Interviewer: The target is a YCII-related domain-containing protein from Alphaproteobacteria: MKYGLFIYEDESLYGLDEAGPKIQEIVGKHMAFSQELGEACTGGAGLMSTATATTVRKSGGKKTVHDGPFAEAREQLGGFYLIEAADIDEAIEIAKKVPILQDGAIEIRPLVGE

The starting nanobody, numbered sequentially along its chain, is: QVQLVESGGGMVQPGGSLRLSCAASGFTVSDHYMSWVRRAPGKGPEWVSTINPKRGRTPYADSVKGRFTISRDNAKNTLYLQMNSLKPEDTALYYCAKLVIDESGFTFYWGQGTQVTVSS

The two are predicted to dock like this:
């Protein structure tokens, strides 16, 4: 079965500098995690900060475009994995190993068509 | 073709030092995030340190901070890990790793690893 693991963190923790030590630490920790995940990982990506986000919103049959993320939350989507797991219990155990430096969450969603 | 070849491992007594090397081919080390990752016997992978293209401060795992130093030599296209004040807990297989982010998502490359054994 396939699951999405959606990673939410307060990006202010990292700052905006790709050379910053916390960015390097989280990238390195994901590299380590990926070795354990192995072939169970079928995809994924890290996302640039919400400062680069653009939102297209449909409301009342009309589409508008705004700078910034859709959600006004402290913890924002920062990346995701697509994984193969036997069931939700295995997906939970994998999600517990996903690196998060401080506060954050991993939202687990089964993929449509499983 | 991307290749990473680790060397410099071996047996050493507690308190000793080793320098690990990661010779890279098929890409330029200074253009990518590069990390050292280790696997102790019976344990999962542990991140050690990361260096990136922008040469910011280099972070270390708490267990090695102050004892290990990551560096690179761009002319030799080589990543290093200087390990001082080695402890038995540092016994592990040490890998260098490269991350590529592209349209297919994350692609991770590792070498075969080099064994470090710290014992009396």
């Amino acid at each position: 079965m396939k699951y999405g693991l959606f990673i939410y963190e307060d990006e202010s923790l990292y700052g905006l500098d790709e050379a910053g030590p916390k960015i390097q630490e989280i990238v390195g920790k994901h590299m380590a995690f990926s070795q354990e995940l192995g072939e169970a990982c079928t995809g994924g990506a890290g996302l640039m900060s919400t400062a680069t986000a653009t939102t297209v919103r449909k409301s009342g049959g009309k589409k508008t475009v705004h700078d910034g993320p859709f959600a006004e939350a402290r913890e924002q989507l920062g990346g995701f994995y697509l994984i193969e797991a036997a069931d939700i219990d295995e997906a939970i155990e994998i999600a517990k190993k996903v690196p998060i430096l401080q506060d954050g969450a991993i939202e687990i969603r089964p993929l449509v068509g499983e | 073709q991307v290749q990473l070849v680790e060397s410099g491992g071996g047996m050493v007594q507690p308190g000793g030092s080793l320098r690990l090397s990661c010779a890279a081919s098929g890409f330029t080390v200074s253009d990518h995030y590069m990390s050292w990752v280790r696997r102790a016997p019976g344990k999962g992978p542990e991140w050690v340190s990361t260096i990136n293209p922008k040469r910011g401060r280099t972070p270390y795992a708490d267990s090695v901070k102050g004892r290990f130093t990551i560096s690179r030599d761009n002319a030799k296209n080589t990543l290093y890990l200087q390990m001082n004040s080695l402890k038995p807990e540092d016994t592990a297989l040490y890998y260098c790793a490269k991350l590529v982010i592209d349209e297919s998502g994350f692609t991770f490359y590792w070498g075969q690893g080099t064994q470090v054994t710290v014992s009396s």

Designer: Every structure and outcome here is computed rather than measured, with effects judged by comparing predicted interfaces.

Interviewer: The first variant makes T50N and P59K in the binder's CDR2. T50 rests against target Q24 and hydrogen-bonds to its backbone, while P59 touches target Q24 and E25. Does the pair sacrifice binding strength?

Designer: Yes, predicted strength falls sharply, so the starting design remains our reference. No reliable bound arrangement emerges. These positions may need compact side chains against the target helix, but neither edit can be blamed alone.

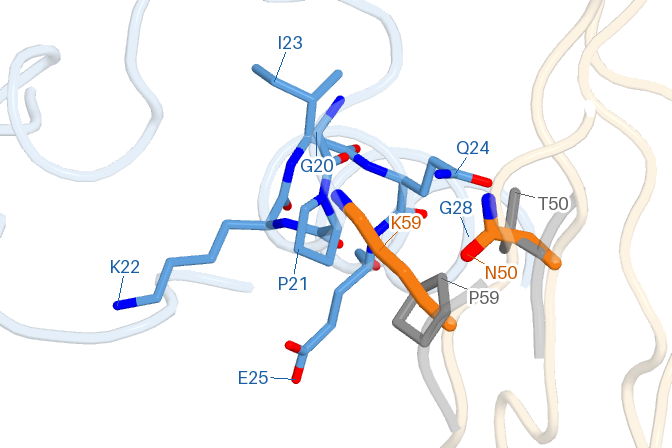
T50N and P59K, overlaid on the earlier pose near target P21, Q24 and E25, with old side chains gray, new ones orange and target residues blue. Throughout, dashed lines are the polar contacts of just the one model drawn; the text goes by what most predictions agree on, which may be fewer bonds.

Interviewer: Binder N52 touches target Q24. F106, in CDR3, makes a backbone hydrogen bond with target G44 and lies against A45 and G46. Would N52K with F106M disrupt binding?

Designer: Yes, predicted binding is severely disrupted, and the nanobody's placement becomes uncertain. A long, charged lysine could crowd the helix, or the lost aromatic ring could matter.

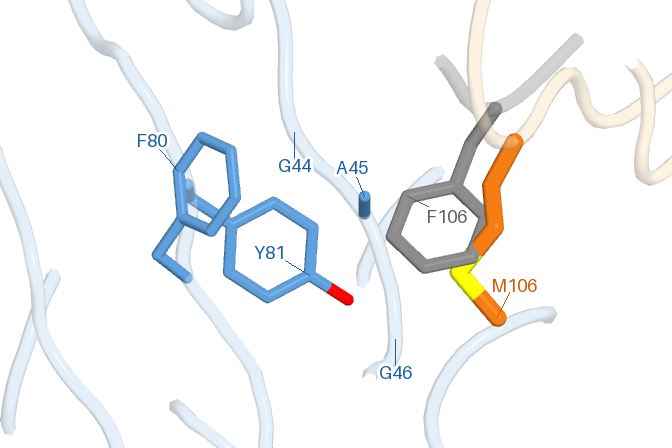
F106M near target G44, A45, G46 and Y81.

Interviewer: In CDR1, Y33 hydrogen-bonds to the backbone of target E18 and touches V27. In CDR3, L99 meets target M31. Does the variant with Y33F and L99G still hold on as well?

Designer: Yes, about as well in the prediction, and the reference is unchanged. F33 lies against target I23, Q24 and V27, G99 only grazes M31, and binder N52 gains contact with target A19. The hydroxyl and the leucine side chain both look dispensable, though one edit could be offsetting the other.

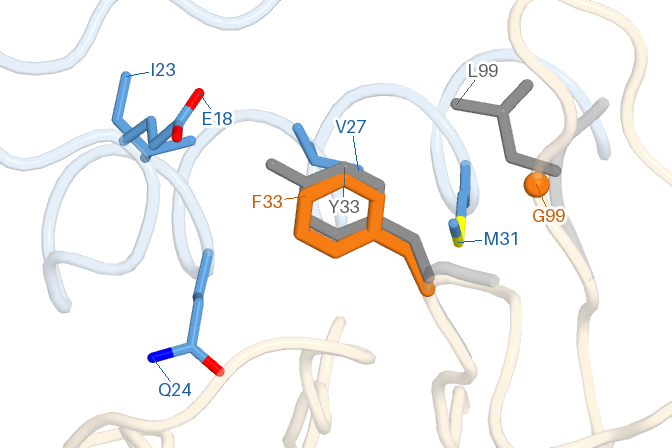
Y33F and L99G near target E18, I23, Q24, V27 and M31.

Interviewer: Y33R replaces that same tyrosine beside target E18 and V27. Does it sacrifice strength?

Designer: Yes, the expected loss is large, with no dependable pose. Arginine might seem a natural partner for E18, but the tyrosine's bond goes to the backbone. Since phenylalanine is tolerated in the previous variant, an aromatic ring against V27 is probably what counts.

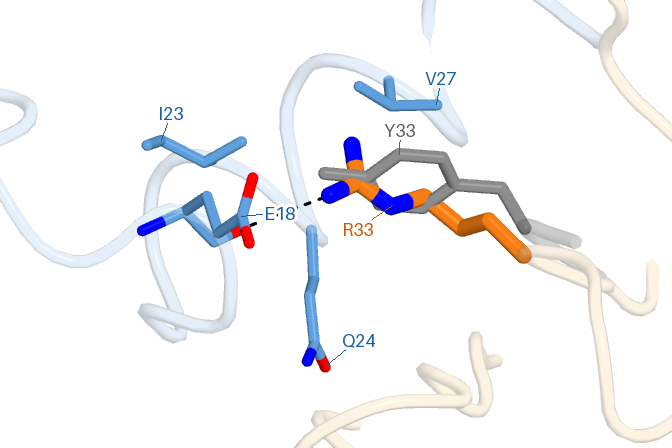
Y33R near target E18, I23, Q24 and V27.

Interviewer: N52S shortens the CDR2 asparagine that touches target Q24. Would it disrupt binding?

Designer: No, it enhances predicted binding and becomes the reference. S52 touches target A19 and Q24 and hydrogen-bonds to Q24 through its backbone. Binder Y33 gains target I23, while binder K54 loses A19. The smaller side chain may let the loop settle more comfortably against the helix.

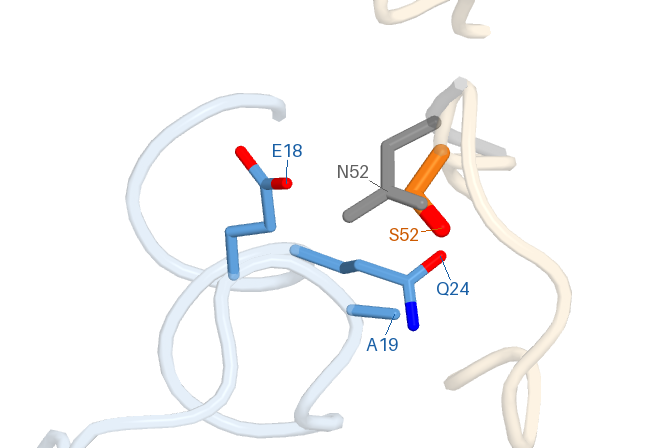
N52S near target E18, A19 and Q24.

Interviewer: L99I swaps the binder leucine on target M31 for its isomer. Does this variant hold on as well as the new reference?

Designer: No, it is predicted to hold on far less well, and its position on the target is unresolved. Isoleucine is similarly hydrophobic but branches closer to the backbone, which may sit awkwardly in CDR3.

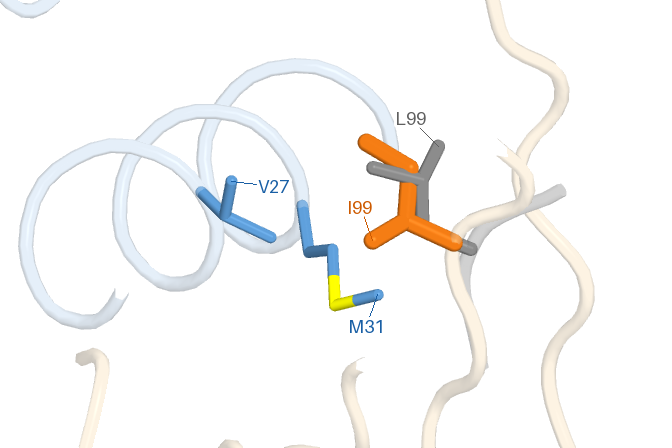
L99I near target V27 and M31.

Interviewer: Binder T50 touches and hydrogen-bonds to target Q24, and binder K54 forms a salt bridge with target E18. Do T50R and K54I together cost binding strength?

Designer: Yes, a great deal of computed strength, leaving no trustworthy complex to inspect. Arginine may be too large for the threonine's place, and isoleucine cannot form the salt bridge. Either could be responsible.

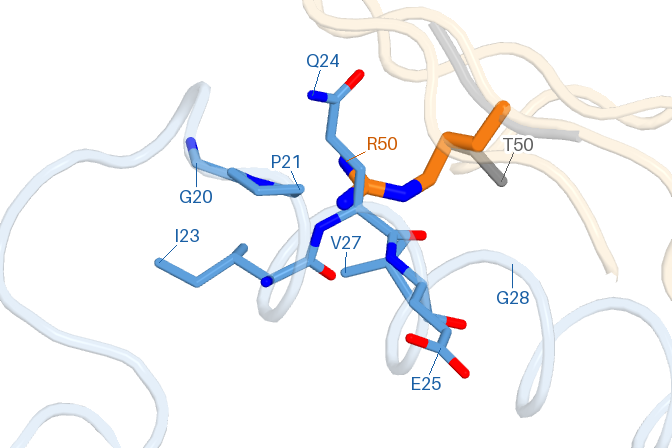
T50R, overlaid on the earlier pose near target Q24, V27 and G28.

Interviewer: S52N comes with L99I, changing the binder serine on target A19 and Q24 and the leucine on M31. Would that disrupt binding?

Designer: Yes, modelled binding weakens, so S52 and L99 stay. N52 touches and hydrogen-bonds to both Q24 and A19, the latter at its backbone, and I99 still meets M31. The contacts explain neither the loss nor why it is milder than with L99I alone.

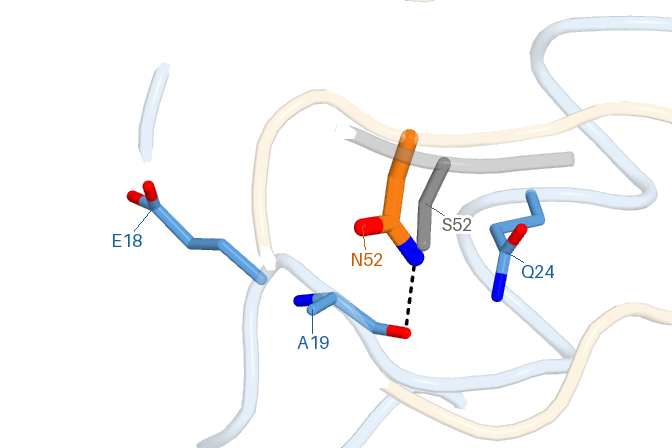
S52N near target E18, A19 and Q24.

Interviewer: T50Y changes the binder threonine on target Q24, and F108W changes a CDR3 ring lying on target M31 and S34. Does this variant hold on as well?

Designer: No, its predicted hold is much poorer, with no convincing bound arrangement. Both edits add bulk against the helix, so crowding is plausible at either site.

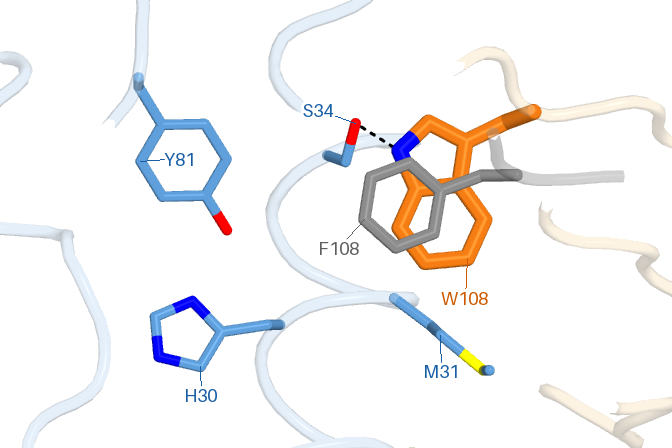
F108W near target H30, M31, S34 and Y81.

Interviewer: Does L99F, putting a ring in place of the binder leucine on target M31, sacrifice strength?

Designer: Yes, predicted strength drops, although F99 still touches M31. With glycine tolerated alongside Y33F, and isoleucine and phenylalanine both unfavorable, I infer that an ill-fitting shape costs more here than a missing side chain.

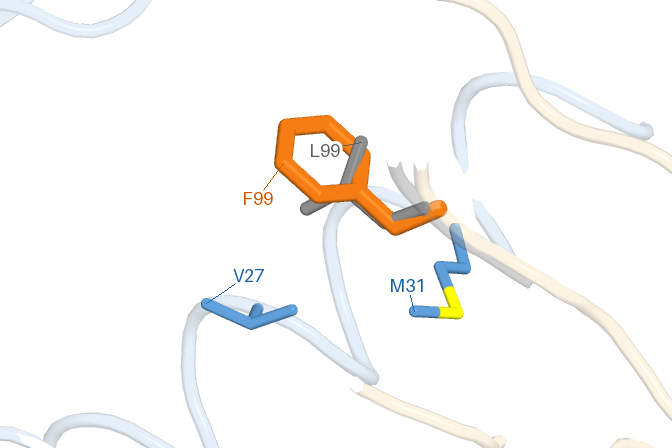
L99F near target V27 and M31.

Interviewer: F108V trades the binder ring on target M31 and S34 for a small branched side chain. Would it disrupt binding?

Designer: No, computed binding improves, and V108 joins S52 in the reference. It keeps M31 and gives up S34, while binder S35 gains contact with M31. Binder Y33, A97 and F106 lose touch with target I23, M31 and A45, respectively. A smaller hydrophobic residue may accommodate the methionine better, even at the price of some contacts.

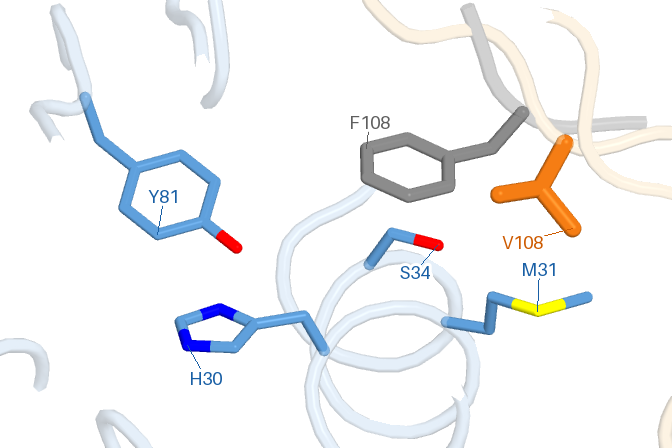
F108V near target H30, M31, S34 and Y81.

Interviewer: In CDR1, Y33 contacts target E18 and V27, and S35 touches target M31. With Y33F and S35F, does the nanobody hold on as well as before?

Designer: No, it is expected to hold on far less well, and it cannot be placed reliably. Y33F is tolerated in an earlier pairing, so suspicion falls on the bulky F35, though this variant does not isolate it.

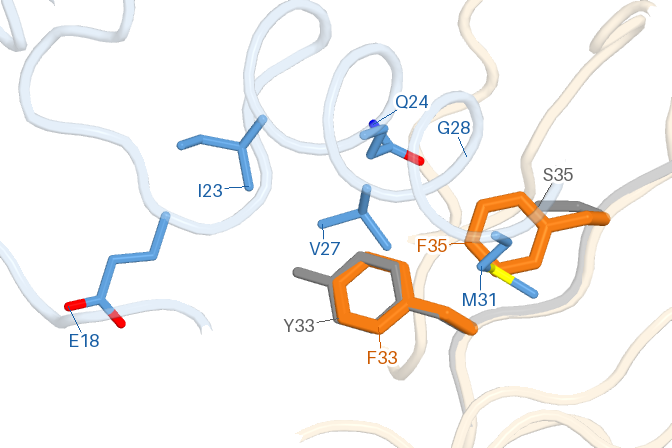
Y33F and S35F, overlaid on the earlier pose near target E18, V27, G28 and M31.

Interviewer: In CDR2, R57 hydrogen-bonds through its backbone to target Q24. In CDR3, V100 has no consistent target contact. Do R57T and V100S sacrifice strength?

Designer: No, predicted strength improves, and both edits enter the reference. T57 keeps the backbone bond, and S100 likewise makes no lasting contact, so the contacts leave the gain unexplained. Either edit might help its loop take a suitable shape.

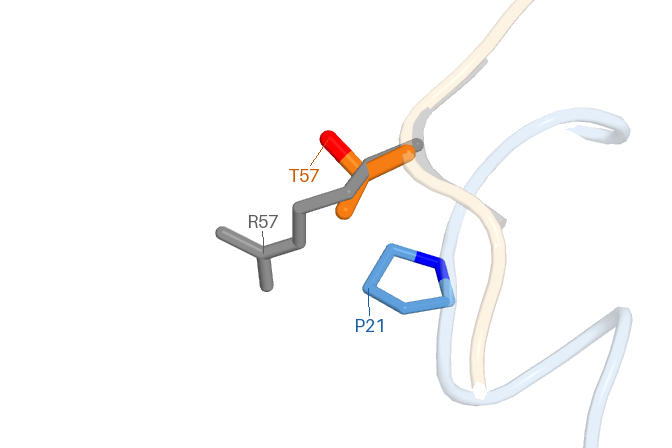
R57T near target P21.

Interviewer: S35M lengthens the binder serine touching target M31. Would that disrupt binding?

Designer: Yes, modelled binding is badly disrupted, with no credible pose. Methionines often pack well together, but there seems to be room for only a small residue here. That also fits the variant containing S35F.

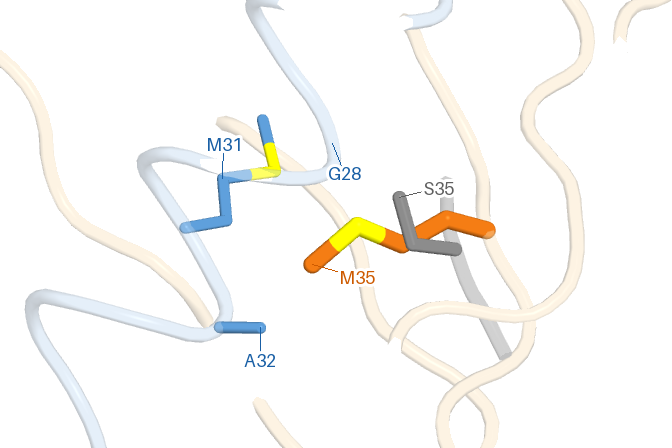
S35M near target G28, M31 and A32.

Interviewer: I51, in CDR2, only brushes target Q24. Does the I51Q variant still hold on as well?

Designer: Yes, about as well by prediction, and the reference keeps I51. Glutamine is equally peripheral to Q24, which probably explains why the change in polarity matters so little.

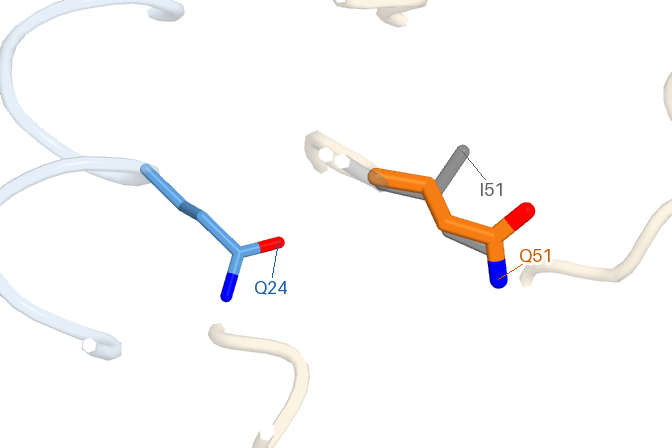
I51Q near target Q24.

Interviewer: V108F restores the ring where the binder's valine touches target M31. Does it sacrifice strength?

Designer: Yes, computed strength falls, so V108 stays. F108 reaches target M31 and S34, and binder Y33 and S52 gain target I23 and A19, respectively, but binder S35 loses M31. Valine is thus favored in both backgrounds, perhaps because it lets M31 settle against S35.

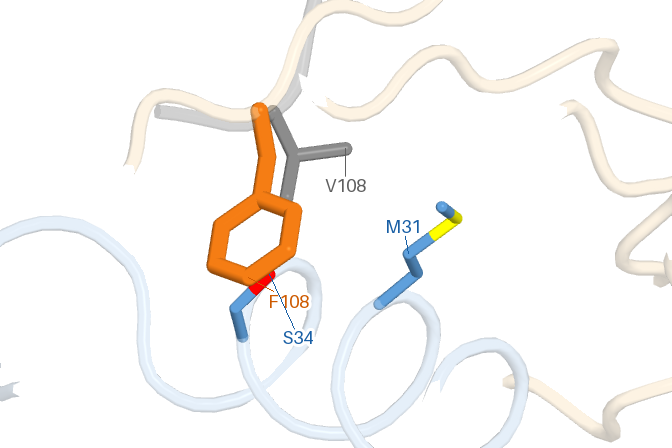
V108F near target M31 and S34.

Interviewer: T57S removes a methyl group from the binder residue whose backbone bonds to target Q24. Would it disrupt binding?

Designer: No, predicted binding looks undisturbed, and the reference retains T57. Serine makes the same backbone bond, suggesting that the methyl group contributes little.

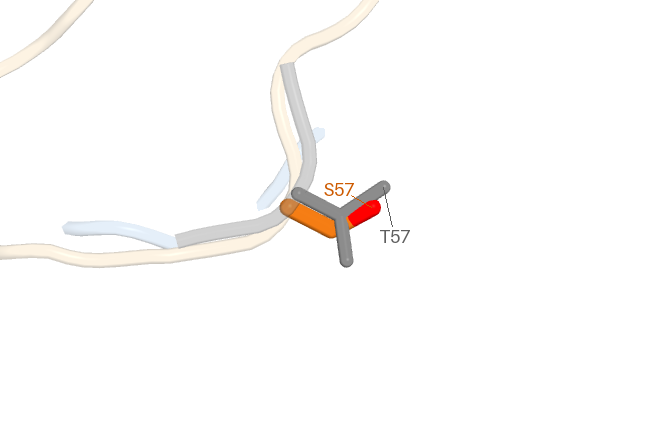
T57S, with no target residue close enough to be drawn.

Interviewer: Which design ranks best overall?

Designer: The one carrying N52S, R57T, V100S and F108V, which ranks far above the start and has a confidently predicted interface: QVQLVESGGGMVQPGGSLRLSCAASGFTVSDHYMSWVRRAPGKGPEWVSTISPKRGTTPYADSVKGRFTISRDNAKNTLYLQMNSLKPEDTALYYCAKLSIDESGFTVYWGQGTQVTVSS

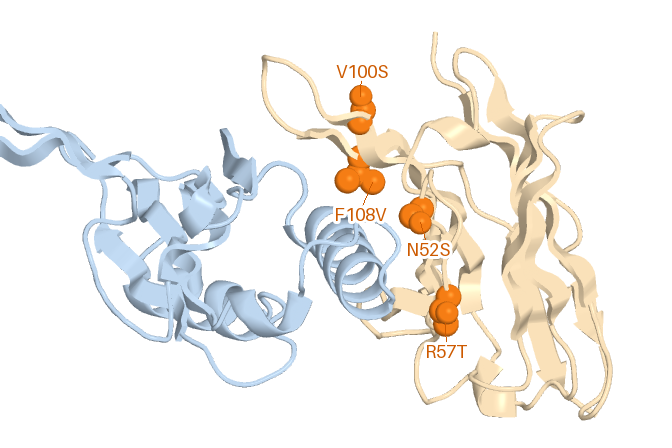
The whole final complex, with the target pale blue, the binder pale orange and side chains that differ from the start as orange spheres.

Interviewer: What does this target want from a binder?

Designer: The predictions favor a close fit along its helical face, especially around Q24 and M31. At target Q24, they favor compact CDR2 residues: T50 and P59 for packing, serine at 52 for hydrogen bonding, and threonine or serine at 57, where the backbone makes the bond. Binder position 33 appears to need an aromatic ring against target V27.

Around target M31, they favor a small S35, leucine over isoleucine or phenylalanine at 99, and valine over phenylalanine at 108. In the final model, framework residues V37, P45, W47 and W110 also line the helix, binder R39 hydrogen-bonds to target Q35, and binder F106 rests on target Y81, though no variant isolates their contributions.

The main thing to avoid is added bulk against the helix. Methionine at binder position 35 is strongly disfavored, as is arginine at 33, and every pairing that replaces T50 fares far worse. On this surface, a smaller side chain that fits can be predicted to bind better than a larger one that touches more.